# Designing a minibinder against a sigma-54 factor interaction domain-containing protein

The target is a sigma-54 factor interaction domain-containing protein.

Target sequence: MQSLKKMIQQVAPERATVFVVGETGTGKELVAKALHDASPRTSELFVAVNCAAIPADILESELFGHEKGAFTGAVKERVGKFELANGGTLFLDEITEMPIQLQSKLLRVLQENVVEKLGGNRQISLDVRVVAATNRDPLQAVKEGKLREDLYYRLNVIQLQVPPLRERDRT

Starting binder sequence: QPPGRSSREELEQEARREKRFYRQRIRYLRRQIAALEERQRRSGEGLSEAEARELRFLRENLRDVQRASRKVLGVYREEIAAQ

In silico complex, binder last:
């Protein structure tokens, strides 16, 4: 745990994406928050999204936003989480639960640093640091087709392993 | 720390694993870049707009990984030296 804290302090100033790997309940969001708090973005928003907790058909609109009328049921415009986190940090928890089709759109957003709302044509320029997390082995998830290989390599610039609670003796 | 020798050895093993991790990432990115550069040479017309954007993106990602590698391995060097 001390090595993890020191690594967080050293990499938090970097713009590079961080990929946090650890079992459920090990504090991956706390690691992401610590990265944000130790970074130049500390006074900006920290926005978290749990890809497993949001139904797949809603997740796209949560992340990218939508214009009124973009699809059946889009009665109001929505500001997406990327736009909300602009200037700050976006934490994507359980990234391996994101539908593959959305992963390709995420990769384009990371590649181009712009986002478009569903049903809209206007691009919004982004300056967002991304921290992603999963409780799965990322390379195994790639082999199983749960995580795109290209997205994996874009997200996993710095990998931080959070030890399971059973390895963190608190006596 | 009474087991300081053991702690140094563990840090050295971790550093070697991290070095391999970054080498693998760099190799992957270099292969993707090389494939686009070869297509550019063979095409005569150059890369499409989409391919050119991808090449820029891969080059930026490679630079990011290389910088992250230096920072991370630097942490291990400092920790090992402190043992």
């Amino acid at each position: 745990m001390q090595s993890l804290k020191k690594m967080i302090q050293q990499v938090a100033p970097e713009r590079a994406t961080v990929f946090v790997v650890g079992e459920t309940g090990t504090g991956k969001e706390l690691v992401a928050k610590a990265l944000h708090d130790a970074s130049p973005r500390t006074s900006e928003l920290f926005v978290a999204v749990n890809c497993a907790a949001i139904p797949a058909d809603i997740l796209e609109s949560e992340l990218f936003g939508h214009e009124k009328g973009a699809f059946t049921g889009a009665v109001k415009e929505r500001v997406g989480k990327f736009e909300l986190a602009n200037g700050g940090t976006l934490f994507l928890d359980e990234i391996t639960e994101m539908p593959i089709q959305l992963q390709s759109k995420l990769l384009r957003v990371l590649q181009e640093n712009v986002v478009e709302k569903l049903g809209g044509n206007r691009q919004i320029s982004l300056d967002v640091r991304v921290v992603a997390a999963t409780n799965r082995d990322p390379l195994q998830a790639v082999k199983e087709g749960k995580l795109r290989e290209d997205l994996y390599y874009r997200l996993n610039v710095i990998q931080l392993q959070v030890p399971p609670l059973r390895e963190r003796d608190r006596t | 720390q009474p087991p300081g020798r053991s702690s140094r050895e563990e840090l050295e093993q971790e550093a070697r694993r991290e070095k391999r991790f970054y080498r693998q990432r760099i190799r992957y990115l270099r292969r993707q870049i090389a494939a686009l550069e070869e297509r550019q040479r063979r095409s005569g017309e150059g890369l499409s707009e989409a391919e050119a954007r991808e090449l820029r993106f891969l080059r930026e990602n490679l630079r990011d990984v290389q910088r992250a590698s230096r920072k991370v391995l630097g942490v291990y060097r400092e920790e090992i030296a402190a043992q």

All structures and mutation effects here are computed predictions, not measurements.

Trial 1. D64->P ranks worse than the starting design. The aspartate, in binder helix 2, only grazes target V157, and the proline only grazes target E14 and A16. With so little contact at stake, the likelier cost is to the helix, since proline cannot donate a backbone hydrogen bond. The starting design remains the parent sequence.

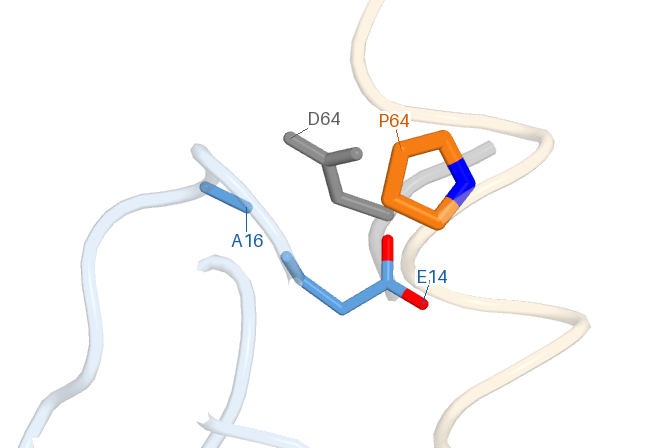
D64->P near target E14 and A16, with the old binder laid onto the new pose, the old side chain gray, the new one orange and target residues blue. These views use one predicted model apiece and draw its polar contacts as dashes; some don't hold up in repeat predictions, and the text doesn't count them.

Trial 2. V75->T, in helix 2, is predicted to strengthen binding. Both side chains rest against target K6, M7 and Q10, and binder E79 loses its salt bridge to target K6, so the contacts offer no clear explanation. Threonine is shaped like valine but carries a hydroxyl, which may suit this partly polar patch. T75 joins the parent sequence.

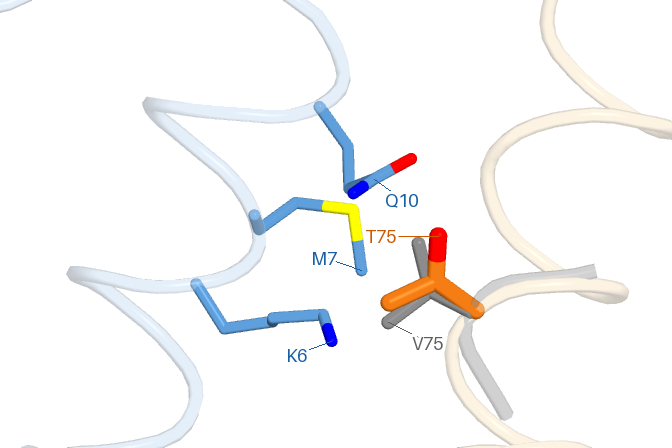
V75->T beside target K6, M7 and Q10.

Trial 3. With K71->R, predicted affinity is essentially unchanged. Arginine at this helix 2 position keeps lysine's salt bridge to target E14 and its packing against target Q10, and adds a hydrogen bond to the Q10 backbone. Binder R67 meanwhile loses its own bridge to target E14, perhaps cancelling the gain. K71 stays.

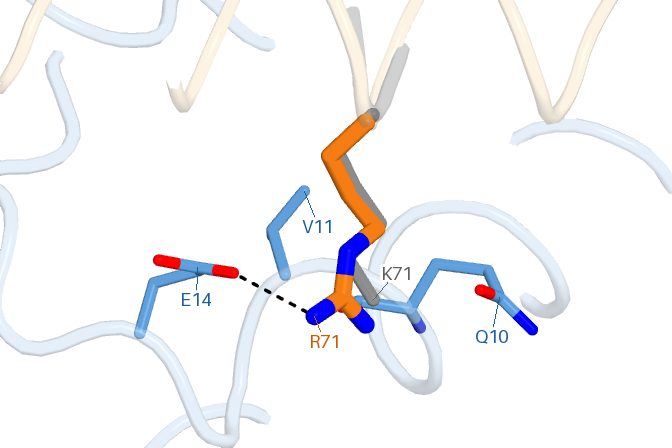
K71->R with target Q10, V11 and E14.

Trial 4. Y28->M ranks far worse than the parent sequence. From helix 1, the tyrosine lies against both target E149 and Y153, whereas methionine meets only Y153. Binder F21 also loses contact with target Q159, and binder R25 with target Y152. A flexible chain seems a poor substitute for the broad ring, and Y28 is kept.

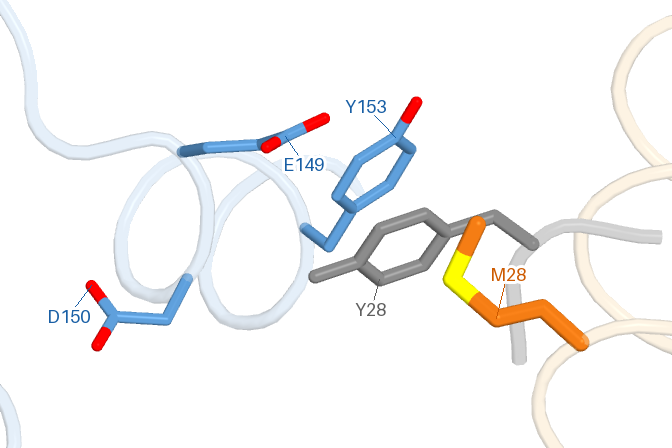
Y28->M beside target E149, D150 and Y153.

Trial 5. R25->T/Y28->N/E79->H sharply decreases predicted affinity. In helix 1, the shorter T25 and N28 still touch target Y153 but give up target Y152 and E149, respectively. In helix 2, position 79 trades target K6 for Q2 and S3. Losing the tyrosine is a plausible cause given trial 4, though the effects cannot be separated. None is retained.

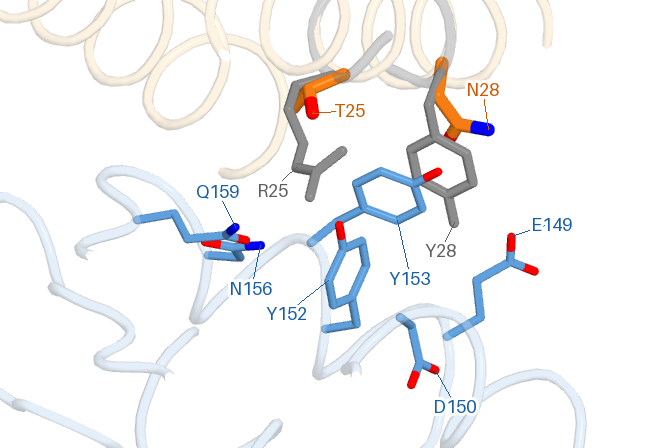
R25->T/Y28->N with target residues including E149, Y152 and Y153.

Trial 6. L11->T/F21->P/R67->V is predicted to weaken binding greatly. Binder position 11 loses a marginal contact with target S3, position 21 stops packing against target N156 and Q159, and valine cannot keep R67's salt bridge to target E14. Binder R25 and K71 find new hydrogen bonds but lose other contacts. Lost packing, lost charge pairing and strain in helix 1 could all contribute, and the set is discarded.

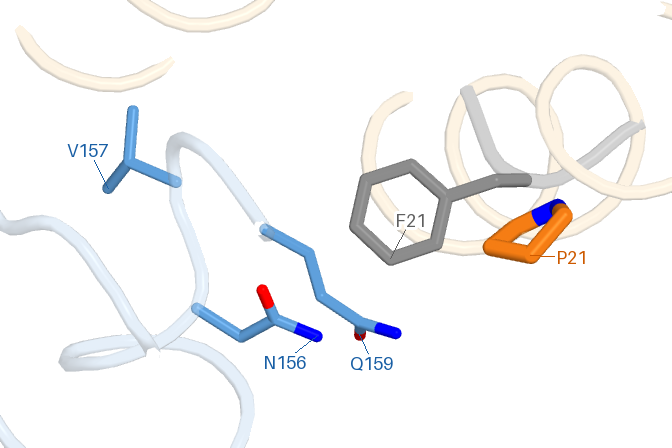
F21->P near target N156, V157 and Q159.

Trial 7. F21->K/Y28->M ranks worse and is dropped. Lysine replaces the phenylalanine's packing with a hydrogen bond to target Q159, while M28 again misses target E149. The penalty is smaller than for Y28->M alone, suggesting that a polar side chain at binder position 21 offers some compensation.

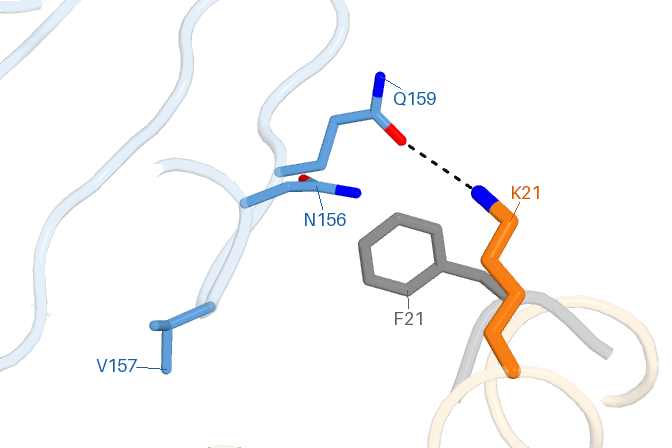
F21->K near target N156, V157 and Q159.

Trial 8. With the binder mutations E14->D/E54->M/R67->Q, predicted affinity decreases. Position 14 loses a faint contact with target S3, and position 54 skims target Q111 as before. The clearest change is at position 67, where a salt bridge to the target's E14 becomes a hydrogen bond. That may matter, but so may aspartate's lower tendency to form helices. The parent sequence stands.

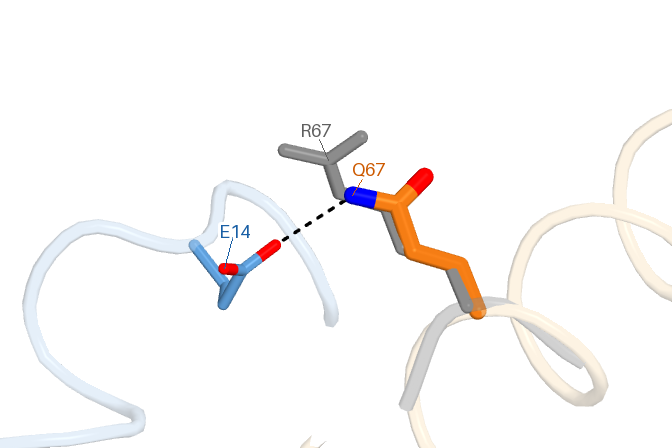
R67->Q beside target E14.

Trial 9. E18->Q/F57->Q/N61->E ranks far worse. In the parent sequence, E18 just brushes target Q159, while on helix 2 F57 lies against target L107, Q111 and R154, and N61 hydrogen-bonds to the backbone of target Y153. The mutant cannot be placed reliably on the target, so its contacts are unknown. Removing both the ring and the amide donor may unseat this end of the helix. The mutations are rejected.

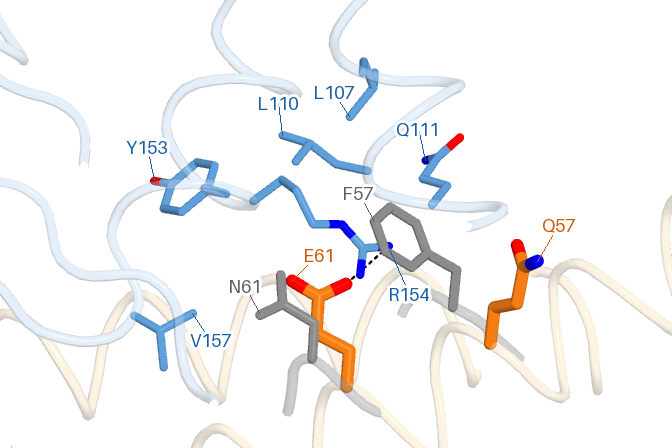
F57->Q/N61->E with target residues including L107, Q111, Y153 and R154.

Trial 10. Y28->F is predicted to weaken binding substantially. Only a hydroxyl is removed, yet the ring loses target E149 while staying on target Y153, and binder R25 and K71 lose some packing too. Aromatic character alone is evidently insufficient here. The extra reach or polarity of tyrosine seems to matter, and Y28 remains.

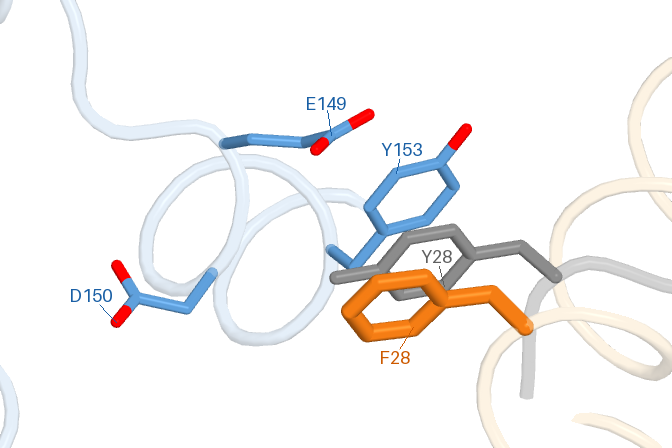
Y28->F beside target E149, D150 and Y153.

Trial 11. Y22->D/R25->A, both in helix 1, ranks about level with the parent sequence. Position 22 gives up light contacts with target V157, I158 and Q159. Alanine keeps target Y153 but loses arginine's hydrogen bond and packing with target Y152, while binder E79 regains its bridge to target K6. The long arginine appears dispensable despite its contacts. Neither mutation is adopted.

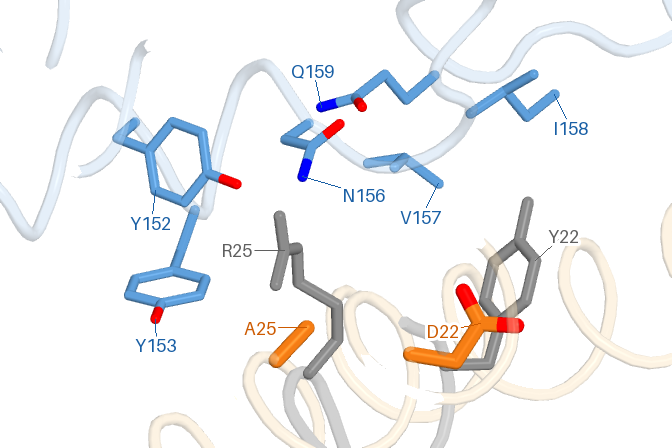
Y22->D/R25->A with target residues including Y152, Y153, V157 and Q159.

Trial 12. F21->H/E79->M increases predicted affinity. Histidine makes no consistent contact where phenylalanine met target N156 and Q159, but methionine, near the end of helix 2, covers target S3 as well as K6. Binder A68 gains target V157, and binder R25 loses target Y152. Broader packing by methionine may help, although neither mutation is tested alone. Both enter the parent sequence.

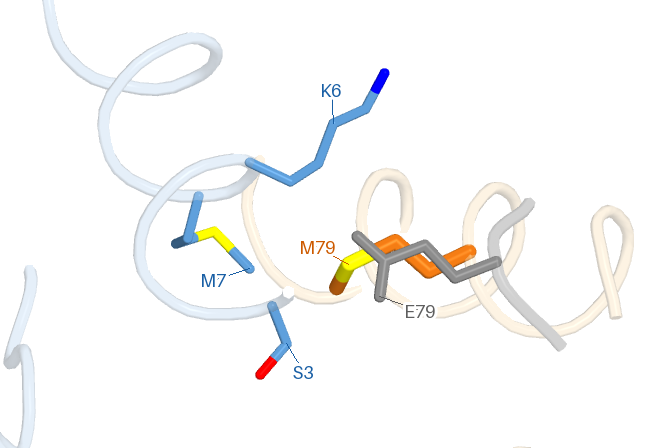
E79->M beside target S3, K6 and M7.

Trial 13. S7->R/D64->E leaves predicted binding much the same. R7 grazes target Q2 and S3 where serine had no lasting contact, and E64, longer than the aspartate that skimmed target V157, forms a salt bridge with target R154. Surface charge pairs often repay little more than the cost of shedding water, which may apply here. The parent sequence is unchanged.

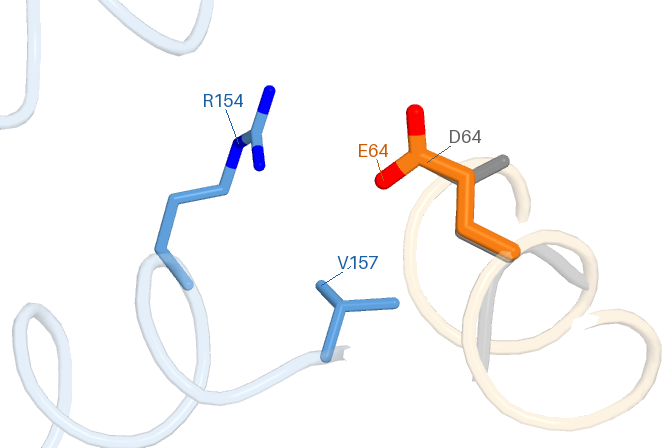
D64->E with target R154 and V157.

Trial 14. Q24->R makes no appreciable difference to the ranking. Glutamine at this helix 1 site has no stable partner in the parent sequence, whereas arginine lies against target L139 and Y153. Binder N61, however, loses its hydrogen bond to the Y153 backbone, possibly offsetting the added packing. Q24 is retained.

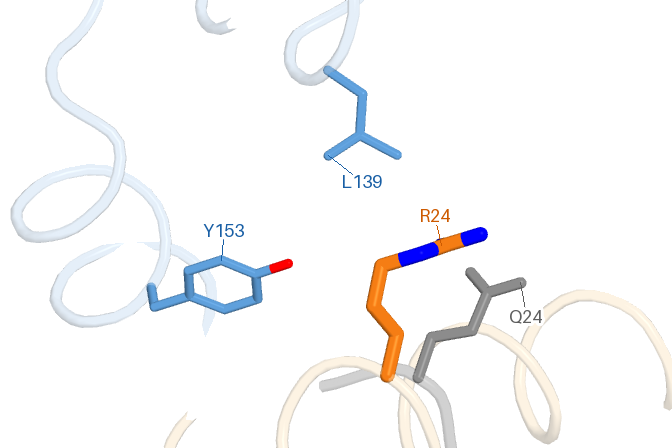
Q24->R beside target L139 and Y153.

Trial 15. With R25->T/Y28->W, predicted affinity holds roughly steady. Threonine keeps target Y153 but loses target N156, and binder N61's hydrogen bond disappears. Tryptophan preserves the contacts with target E149 and Y153 and adds D150. Unlike methionine, asparagine or phenylalanine, it is a large ring with a polar group, which may let it stand in for tyrosine. The pair is not carried forward.

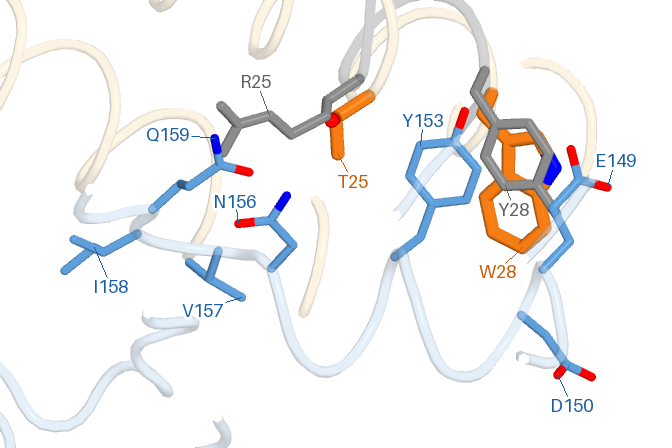
R25->T/Y28->W with target residues including E149, D150, Y153 and N156.

Trial 16. L11->K/F57->L ranks far worse and is set aside. Position 11 still only brushes target S3, and leucine meets target Q111 as phenylalanine does. Binder N61 loses its hydrogen bond, but that also happens without penalty in trials 14 and 15, so the contacts do not explain the drop. Together with trial 9, the result hints that position 57 needs its ring.

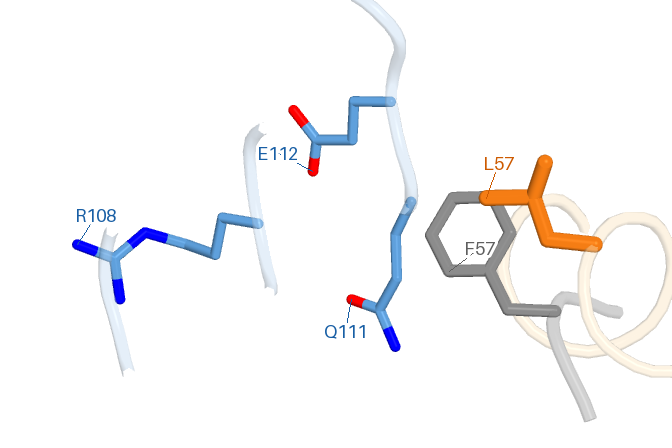
F57->L near target R108, Q111 and E112.

Trial 17. E18->P/R25->S/R67->H is predicted to strengthen binding. Proline drops a faint contact with target Q159, serine keeps target Y153 but releases N156, and histidine replaces the salt bridge to target E14 with a hydrogen bond. Binder R17 now packs against and hydrogen-bonds to target Q161, and binder H21 bonds to the target N156 backbone, while binder N61 loses its hydrogen bond and A68 leaves target I158. Helix 1 may settle differently, though no single mutation can be credited. All three pass into the parent sequence.

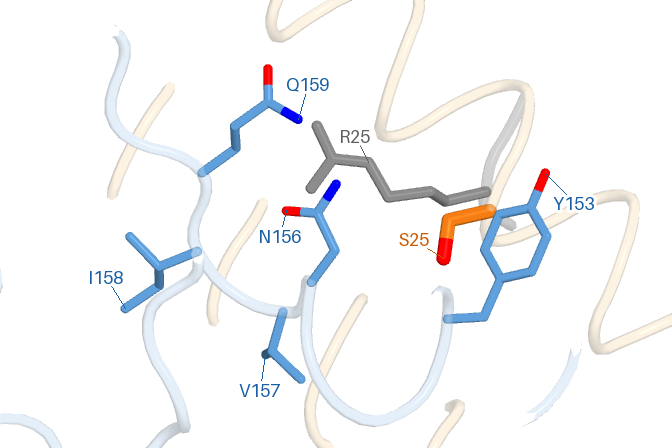
R25->S with target residues including Y153, N156 and V157.

Trial 18. R17->K ranks about the same. Lysine keeps the positive charge in helix 1 but only grazes target Q161, losing arginine's hydrogen bond and packing. Those contacts are therefore unlikely to be the main source of the gain in trial 17. R17 stays.

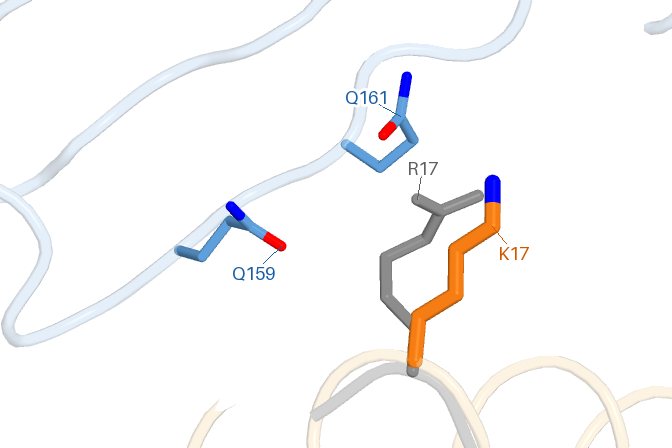
R17->K beside target Q159 and Q161.

The best design comes from trial 17, carries E18->P/F21->H/R25->S/R67->H/V75->T/E79->M, and ranks far better than the start, with a confidently modelled interface.

Final binder sequence: QPPGRSSREELEQEARRPKRHYRQSIRYLRRQIAALEERQRRSGEGLSEAEARELRFLRENLRDVQHASRKVLGTYREMIAAQ

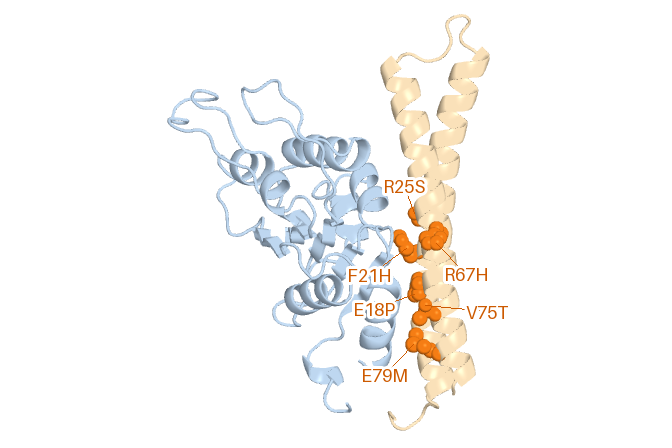
The final complex, with the target pale blue, the binder pale orange and side chains that differ from the start as orange spheres.

On binder helix 1, the predictions favor a large ring with a polar group at position 28, spanning target E149 and Y153. Tyrosine serves, and tryptophan is tolerated alongside T25. Position 25 can be small and still meet target Y153, while histidine at 21 can hydrogen-bond to the target N156 backbone.

On helix 2, they favor keeping F57 against target Q111 and E112, and N61 against target R154, though that evidence comes from combined mutations. Binder V65 and A68 cover target V157, and binder V72 and Y76 cover target M7, forming hydrophobic contacts that no trial tests. Threonine at 75, beside target M7 and Q10, is the only individually isolated gain. Methionine at 79, against target S3 and K6, and histidine at 67, facing target E14, belong to favorable combinations, and position 71 accepts lysine or arginine.

The predictions argue against phenylalanine or methionine at binder position 28, proline at 64 and, less certainly, proline at 21 or loss of the ring at 57. Proline has to be judged site by site, since the best design carries one at 18.